A tryptophan on a strand, with a phenylalanine and a tyrosine nearby, is the most distinctive residue of this site on CutA1, the divalent ion tolerance protein. The binder was a nanobody. Every structure here was computed, as was every verdict on whether a mutation helped, hurt or preserved binding.

Target sequence: MVLPEFAVVFCTAPAGEAEALARALVDARLAACVNVVDVHSCFRWKGTVENEAERLLVAKTQHRLLEPLIERIRELHSYETPEIIALPIVGGYAPYLDWVREETA

Starting nanobody: EVQLVESGGGLVQPGGSLRLSCAASGFTFSKYHMSWVRQAPGKGLEWVATILAVDNLTDYVDSVKGRFTISRDNAKKSLYLQMNSLRAEDTAVYYCAKLAKSPGDSDYRGQGTLVTVSS

The two are predicted to dock like this:
Amino acid sequence: MVLPEFAVVFCTAPAGEAEALARALVDARLAACVNVVDVHSCFRWKGTVENEAERLLVAKTQHRLLEPLIERIRELHSYETPEIIALPIVGGYAPYLDWVREETA
Amino acid sequence: EVQLVESGGGLVQPGGSLRLSCAASGFTFSKYHMSWVRQAPGKGLEWVATILAVDNLTDYVDSVKGRFTISRDNAKKSLYLQMNSLRAEDTAVYYCAKLAKSPGDSDYRGQGTLVTVSS
């Protein structure tokens, strides 16, 4: 399976740490940009369906950086098992993608 | 048994400063993200600031940025909030909070310390 050069990574976090996490990823050049979006999460936890207000981080980065990005999120994230998933960017506006490459070099 | 004991509150005039302290026990302090939250009279809880366990990264609610500084001392198992340029709207009970490590779990909060900003 061939993976594209770029990826988007989704991560949810508590509101009180989401922006700090986003800044740390950009400062480390592990992501070029991280959007932080208010979300409401619905999930099962210890047998009960829970509803929580959280923040969704949407990080744009290169595929080659996924492992160090995930590891850095794990280090910073308050949760022991945080949601961190990656999707390939199959295309996009070329100057924007060039910028992503430049800011994650 | 987890315990969080806040102190340092009091009466202060607008423009003044206070330093809040929180003594922690009953858990490995250095491994937890910690926060200050506050509750103004007749209002709900408002998140004020968080300091992460890793690299002491911090974040603040917009209304206190540039005026408040959160810090921690892992050797003393203590959390601090330096509050400068205080305003009447900062009047609240301030609580130290130990942040949960799972989304379904609740944070642990101390009993609070009262800060009153008035002329």

Numbering runs sequentially along each chain, with no antibody scheme. Initially, the nanobody's CDR2 lay against target Gly16, Arg23, Arg72 and Leu76, CDR1 touched Ser78, and CDR3 reached Phe43, Trp45, Tyr79 and Glu80. Each step began from the best design so far, called the parent.

## Step 1: Position 99

Applied to the starting design, leucine 99 to arginine was predicted to favor binding strongly. In CDR3, the leucine had no steady partner. Arginine packed against target Glu17, formed a salt bridge with it and hydrogen-bonded to the Ala15 backbone. Its length and positive charge probably let it reach an unused acidic group. This became the parent.

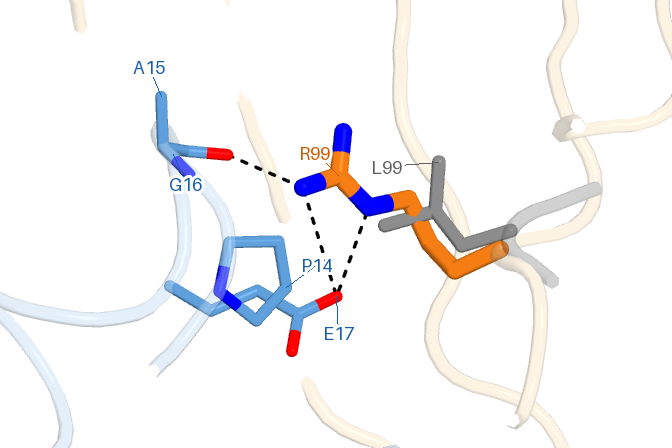
Leucine 99 to arginine beside target Ala15 and Glu17, with the old side chain gray, the new one orange and target residues blue. The close-ups each come from a single predicted structure, whose polar contacts are dashed; the text goes by what most predictions agree on, which may be fewer bonds.

## Step 2: Positions 55 and 103

Aspartate 55 to glycine with proline 103 to leucine appeared to impair modelled binding, so the parent stayed. Glycine removed CDR2's salt bridge to target Arg72. In CDR3, leucine kept proline's contacts with target Phe43 and Tyr79 and added Glu52 and Glu54, but binder Arg99 lost its hold on Ala15 and Glu17. Either mutation could have been responsible.

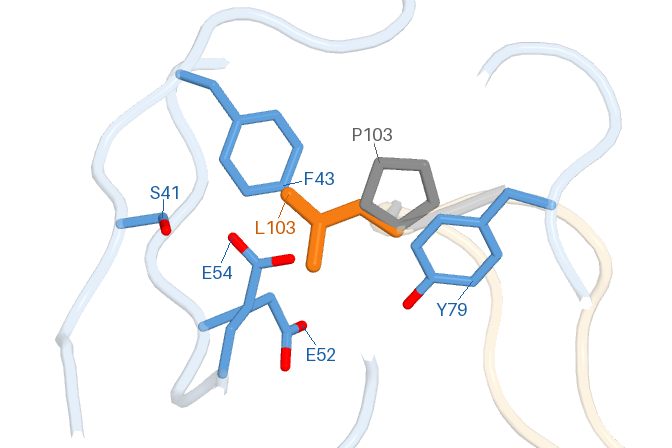
Proline 103 to leucine, with target Phe43, Glu52, Glu54 and Tyr79.

## Step 3: Position 100

For alanine 100 to serine, the prediction was reduced binding, and it was dropped. Both CDR3 side chains only grazed target Ser78 and Tyr79, so the contacts did not explain the loss.

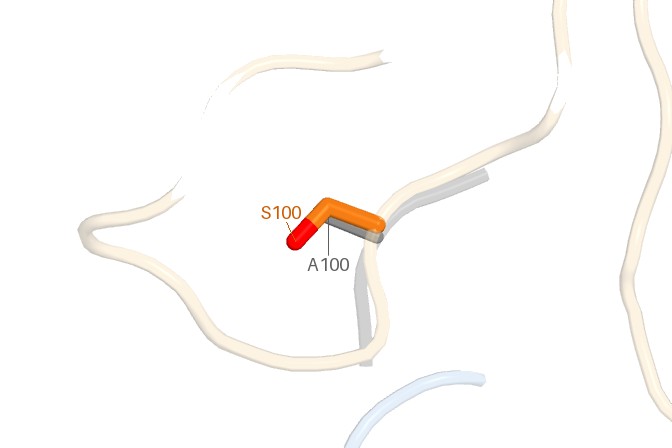
Alanine 100 to serine, with no target residue near enough to draw.

## Step 4: Positions 57 and 99

Leucine 57 to phenylalanine with arginine 99 to tyrosine sent predicted affinity sharply down, and both were discarded. The complex could not be modelled reliably. Tyrosine cannot form arginine's salt bridge to target Glu17, and phenylalanine may have crowded CDR2's contact with target Leu76, but both explanations were conjecture.

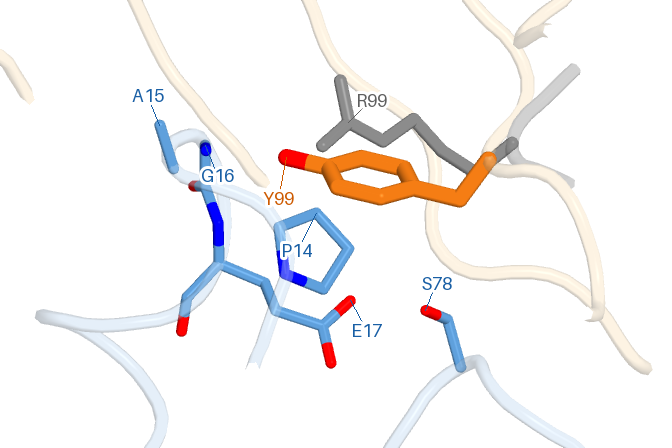
Arginine 99 to tyrosine, with target Ala15, Glu17 and Ser78.

## Step 5: Positions 33 and 101

Made together, histidine 33 to asparagine and lysine 101 to glutamate were computed to favor binding, giving a new parent. In CDR1, histidine had rested against target Glu17, His77 and Ser78. Asparagine hydrogen-bonded to Glu17 and Ser78 while keeping the bond to the Leu76 backbone. In CDR3, glutamate preserved a backbone-to-backbone hydrogen bond with target Glu80 but brought two negative charges together. Asparagine looked the likelier benefit, though this step alone could not separate them.

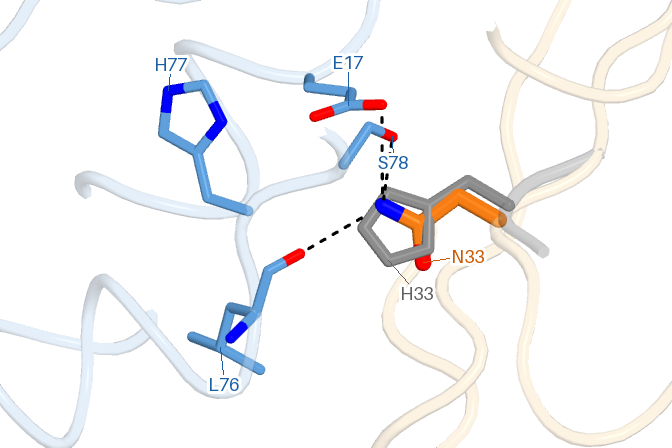
Histidine 33 to asparagine, with target Glu17, Leu76, His77 and Ser78.

## Step 6: Position 103

Proline 103 to tyrosine appeared to weaken predicted binding and was not kept. Tyrosine retained target Phe43 and Tyr79, added packing with Glu54 and Pro82, and hydrogen-bonded to Thr12, Trp45 and Glu83. However, binder Thr50 lost its hydrogen bond to the target's Gly16 backbone. Fitting the large ring may have shifted the nanobody, costing more than the added contacts returned.

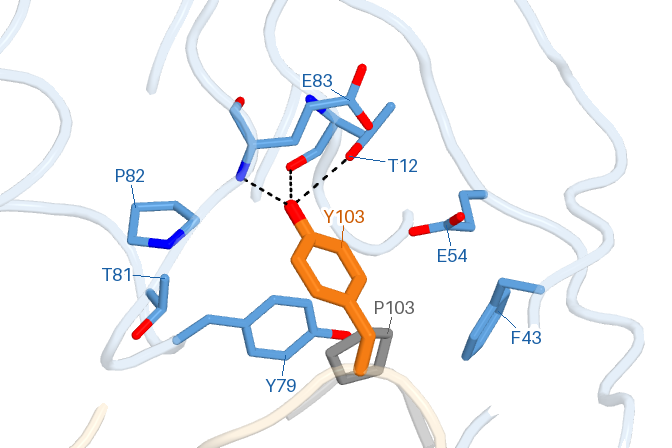
Proline 103 to tyrosine, with target Thr12, Phe43, Tyr79 and Glu83.

## Step 7: Position 59

The call on aspartate 59 to isoleucine was a large drop in predicted binding, leaving the parent unchanged. This CDR2 aspartate sat near the like-charged target Glu19. Isoleucine packed against Glu19 and Ala20, while binder Leu57 came away from target Leu76. Aspartate's initial salt bridge to target Arg23 was absent from this parent's model, though attraction to that arginine may still have mattered.

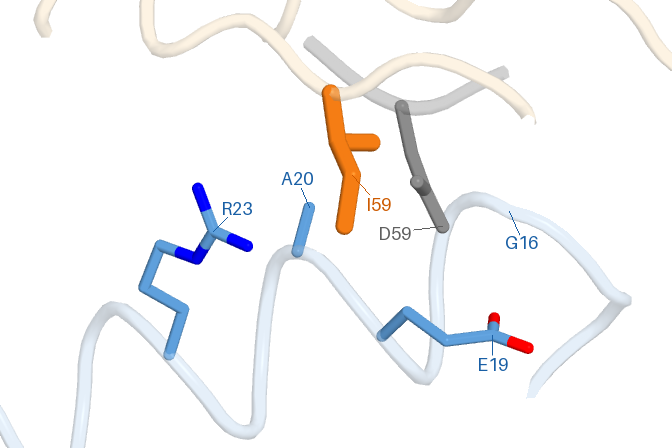
Aspartate 59 to isoleucine, with target Glu19, Ala20 and Arg23.

## Step 8: Positions 57 and 105

With leucine 57 to phenylalanine and aspartate 105 to arginine, computed affinity fell steeply, and the pair was rejected. No trustworthy bound arrangement emerged. In the parent, Leu57 touched target Leu76, while Asp105 in CDR3 hydrogen-bonded to and packed against target Trp45 and paired with Lys46. Arginine might have repelled that lysine, but phenylalanine, shared with step 4, was also suspect.

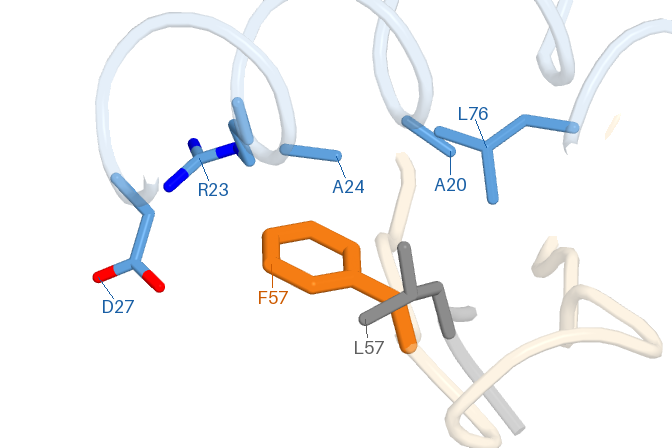
Leucine 57 to phenylalanine, with target Ala20, Arg23 and Leu76.

## Step 9: Position 105

On the same parent, aspartate 105 to tryptophan was predicted to disfavor binding strongly and was set aside. The ring still lay against target Trp45, but the hydrogen bond and the Lys46 salt bridge were gone. Its bulk probably compounded those losses.

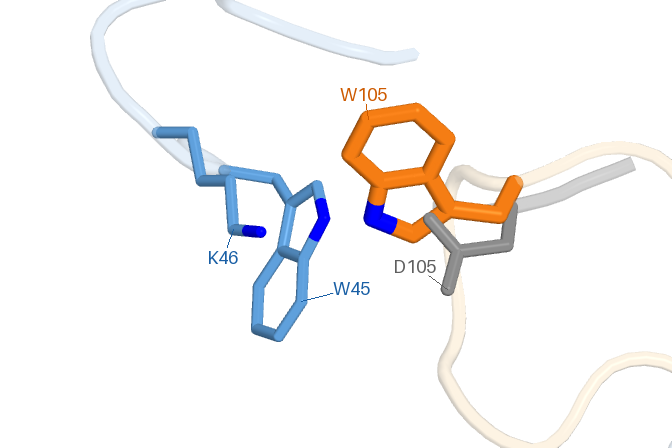
Aspartate 105 to tryptophan, with target Trp45 and Lys46.

## Step 10: Position 101

Glutamate 101 to lysine appeared to improve modelled binding, and this reversion became the parent. The backbone bond to target Glu80 persisted, and packing replaced the like-charge encounter, presumably relieving repulsion. Binder Asn33 also gained packing against target Glu17. The design now differed from the step 1 parent only by Asn33, which isolated asparagine as the helpful half of step 5.

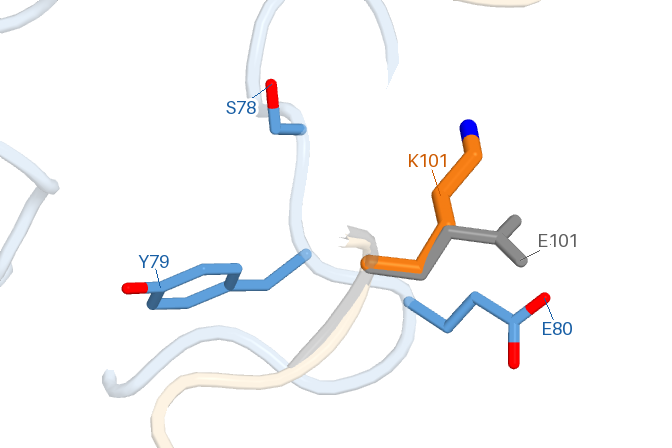
Glutamate 101 to lysine, with target Ser78, Tyr79 and Glu80.

## Step 11: Position 105

Aspartate 105 to isoleucine was predicted to do essentially nothing to binding, and aspartate stayed. Isoleucine merely brushed target Trp45 and made no salt bridge to Lys46. Aspartate's polar contacts thus seemed dispensable here, although the contacts did not reveal what compensated.

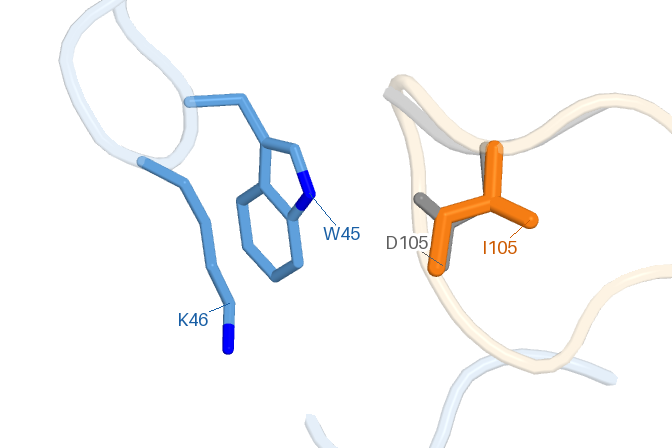
Aspartate 105 to isoleucine, with target Trp45 and Lys46.

## Step 12: Position 59

Aspartate 59 to histidine lowered expected affinity and was not adopted. In this parent, aspartate did form the salt bridge to target Arg23, which histidine exchanged for packing against Gly16 and Glu19. Binder Thr50 and Thr58 also lost their hydrogen bonds to target Gly16 and Arg23, suggesting that aspartate helped seat this stretch of CDR2.

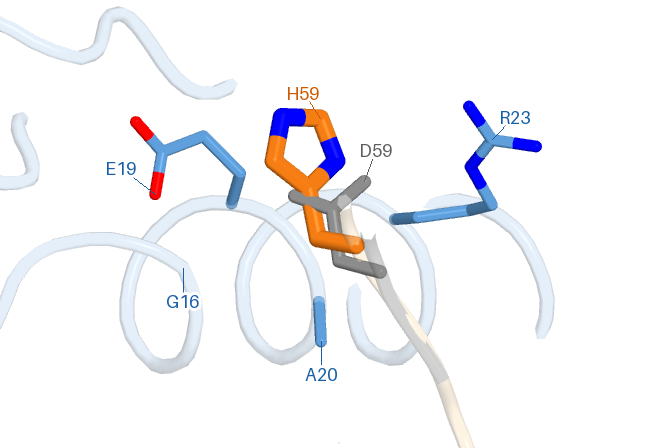
Aspartate 59 to histidine, with target Gly16, Glu19 and Arg23.

## Step 13: Position 33

Introduced into the parent, asparagine 33 to glutamate heavily disfavored computed binding, so asparagine remained. Glutamate touched target Glu17 and Ser78 but lost the hydrogen bonds to them and to Leu76. It also put negative charge beside Glu17, whose salt bridge with binder Arg99 disappeared. One misplaced charge had apparently disrupted two binder positions.

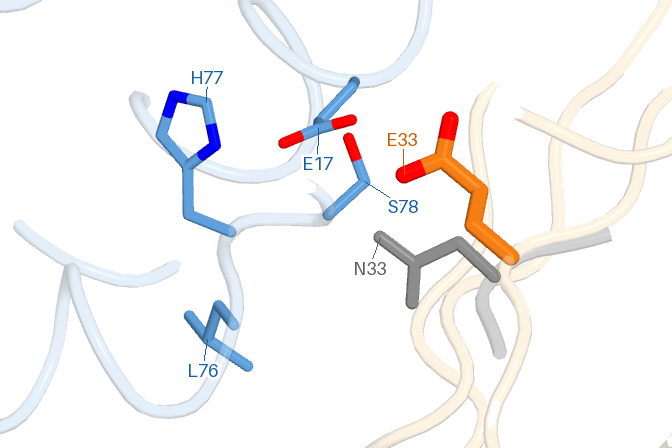
Asparagine 33 to glutamate, with target Glu17, Leu76 and Ser78.

## Step 14: Position 103

Proline 103 to valine appeared to have no real effect on predicted binding, and proline was retained. Valine covered the same target rings, Phe43 and Tyr79, and also met Glu54. A compact nonpolar side chain seemed sufficient.

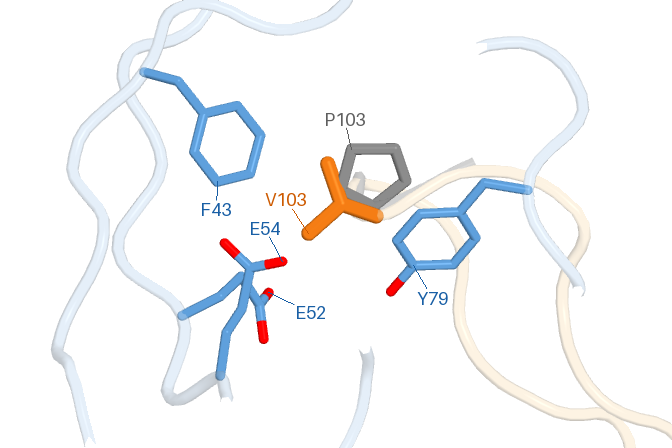
Proline 103 to valine, with target Phe43, Glu54 and Tyr79.

## Step 15: Position 100

For alanine 100 to threonine, the computed verdict was roughly unchanged binding, and the parent stood. Contact with target Ser78 and Tyr79 remained marginal, while binder Asn33 and Lys101 lost packing against target Glu17 and Glu80. Why threonine was tolerated when serine was not remained unclear.

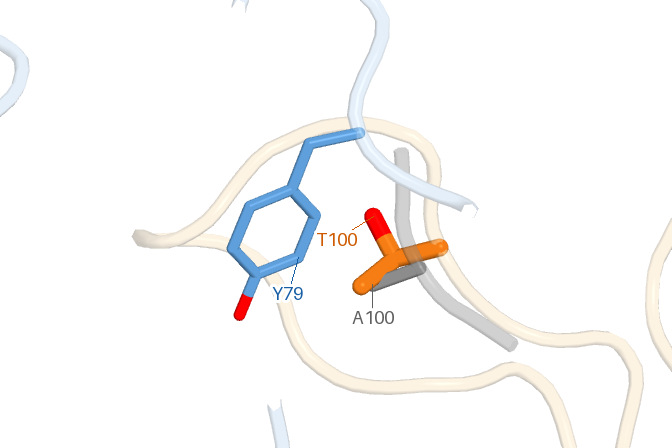
Alanine 100 to threonine, with target Tyr79.

## Step 16: Positions 100 and 102

Alanine 100 to glutamine with serine 102 to valine pushed predicted affinity far down, and neither was carried forward. Position 100 still skimmed target Ser78 and Tyr79, and position 102, also in CDR3, still leaned on target Trp45. These contacts offered no explanation.

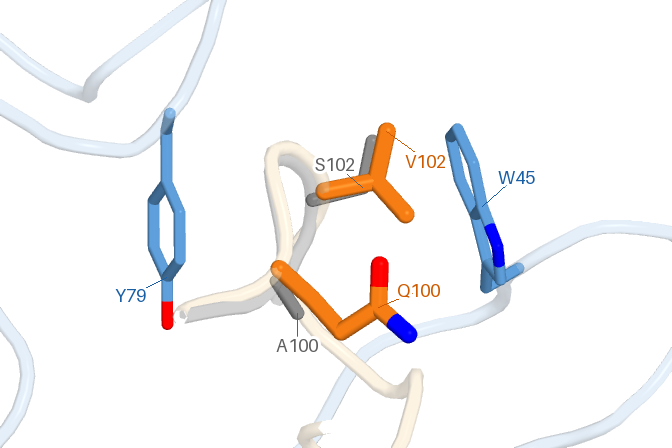
Serine 102 to valine and alanine 100 to glutamine, with target Trp45 and Tyr79.

## Step 17: Position 105

Applied to the parent, aspartate 105 to glycine was expected to disfavor binding and was dropped. Glycine gave up the bonds to target Trp45 and Lys46 and hardly reached the tryptophan. Isoleucine had lost the same contacts without penalty, so added loop flexibility may have made the difference.

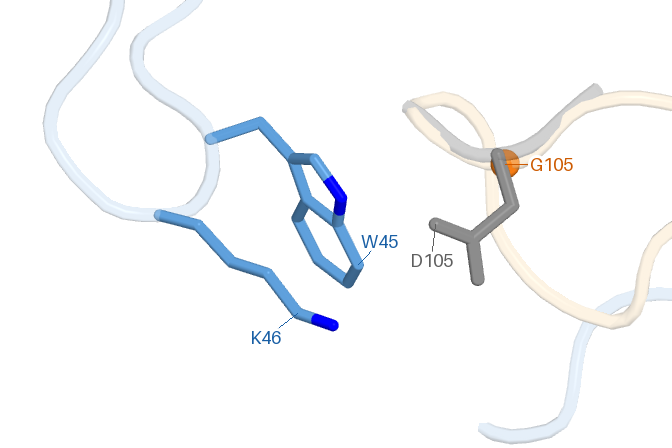
Aspartate 105 to glycine, with target Trp45 and Lys46.

## The resulting design and the target's preferences

The best design came from step 10, carrying leucine 99 to arginine and histidine 33 to asparagine. It was predicted to bind far better than the start, with a confidently modelled interface.

Final nanobody: EVQLVESGGGLVQPGGSLRLSCAASGFTFSKYNMSWVRQAPGKGLEWVATILAVDNLTDYVDSVKGRFTISRDNAKKSLYLQMNSLRAEDTAVYYCAKRAKSPGDSDYRGQGTLVTVSS

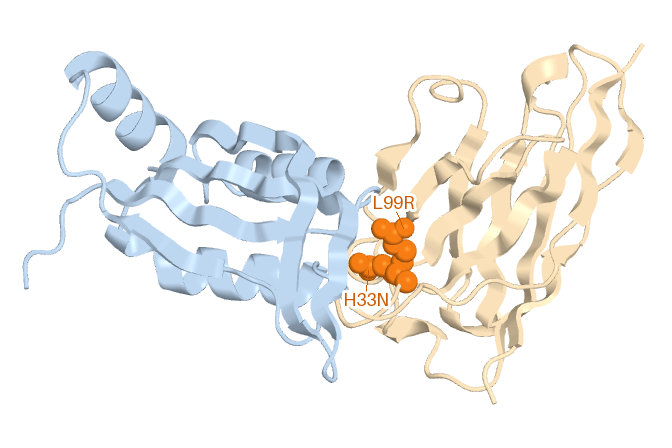
The final complex, with the target pale blue, the binder pale orange and side chains that differ from the start as orange spheres.

The predictions chiefly favored complementing target Glu17, with binder Arg99 supplying a positive charge and Asn33 a small, neutral hydrogen-bonding group. Lysine was preferred to glutamate at binder position 101, facing target Glu80. Aspartate suited position 59, near target Arg23, despite neighboring Glu19. Binder Leu52, Val54 and Leu57 provided nonpolar cover for target Leu76, though none was tested alone.

At the target's aromatic patch, the models favored compact proline or valine at binder position 103 and accepted aspartate or isoleucine at 105. They argued against glutamate at 33, isoleucine or histidine at 59, serine at 100, tyrosine at 103, and tryptophan or glycine at 105. Phenylalanine at 57 deserved caution too, although it was only tried alongside other mutations.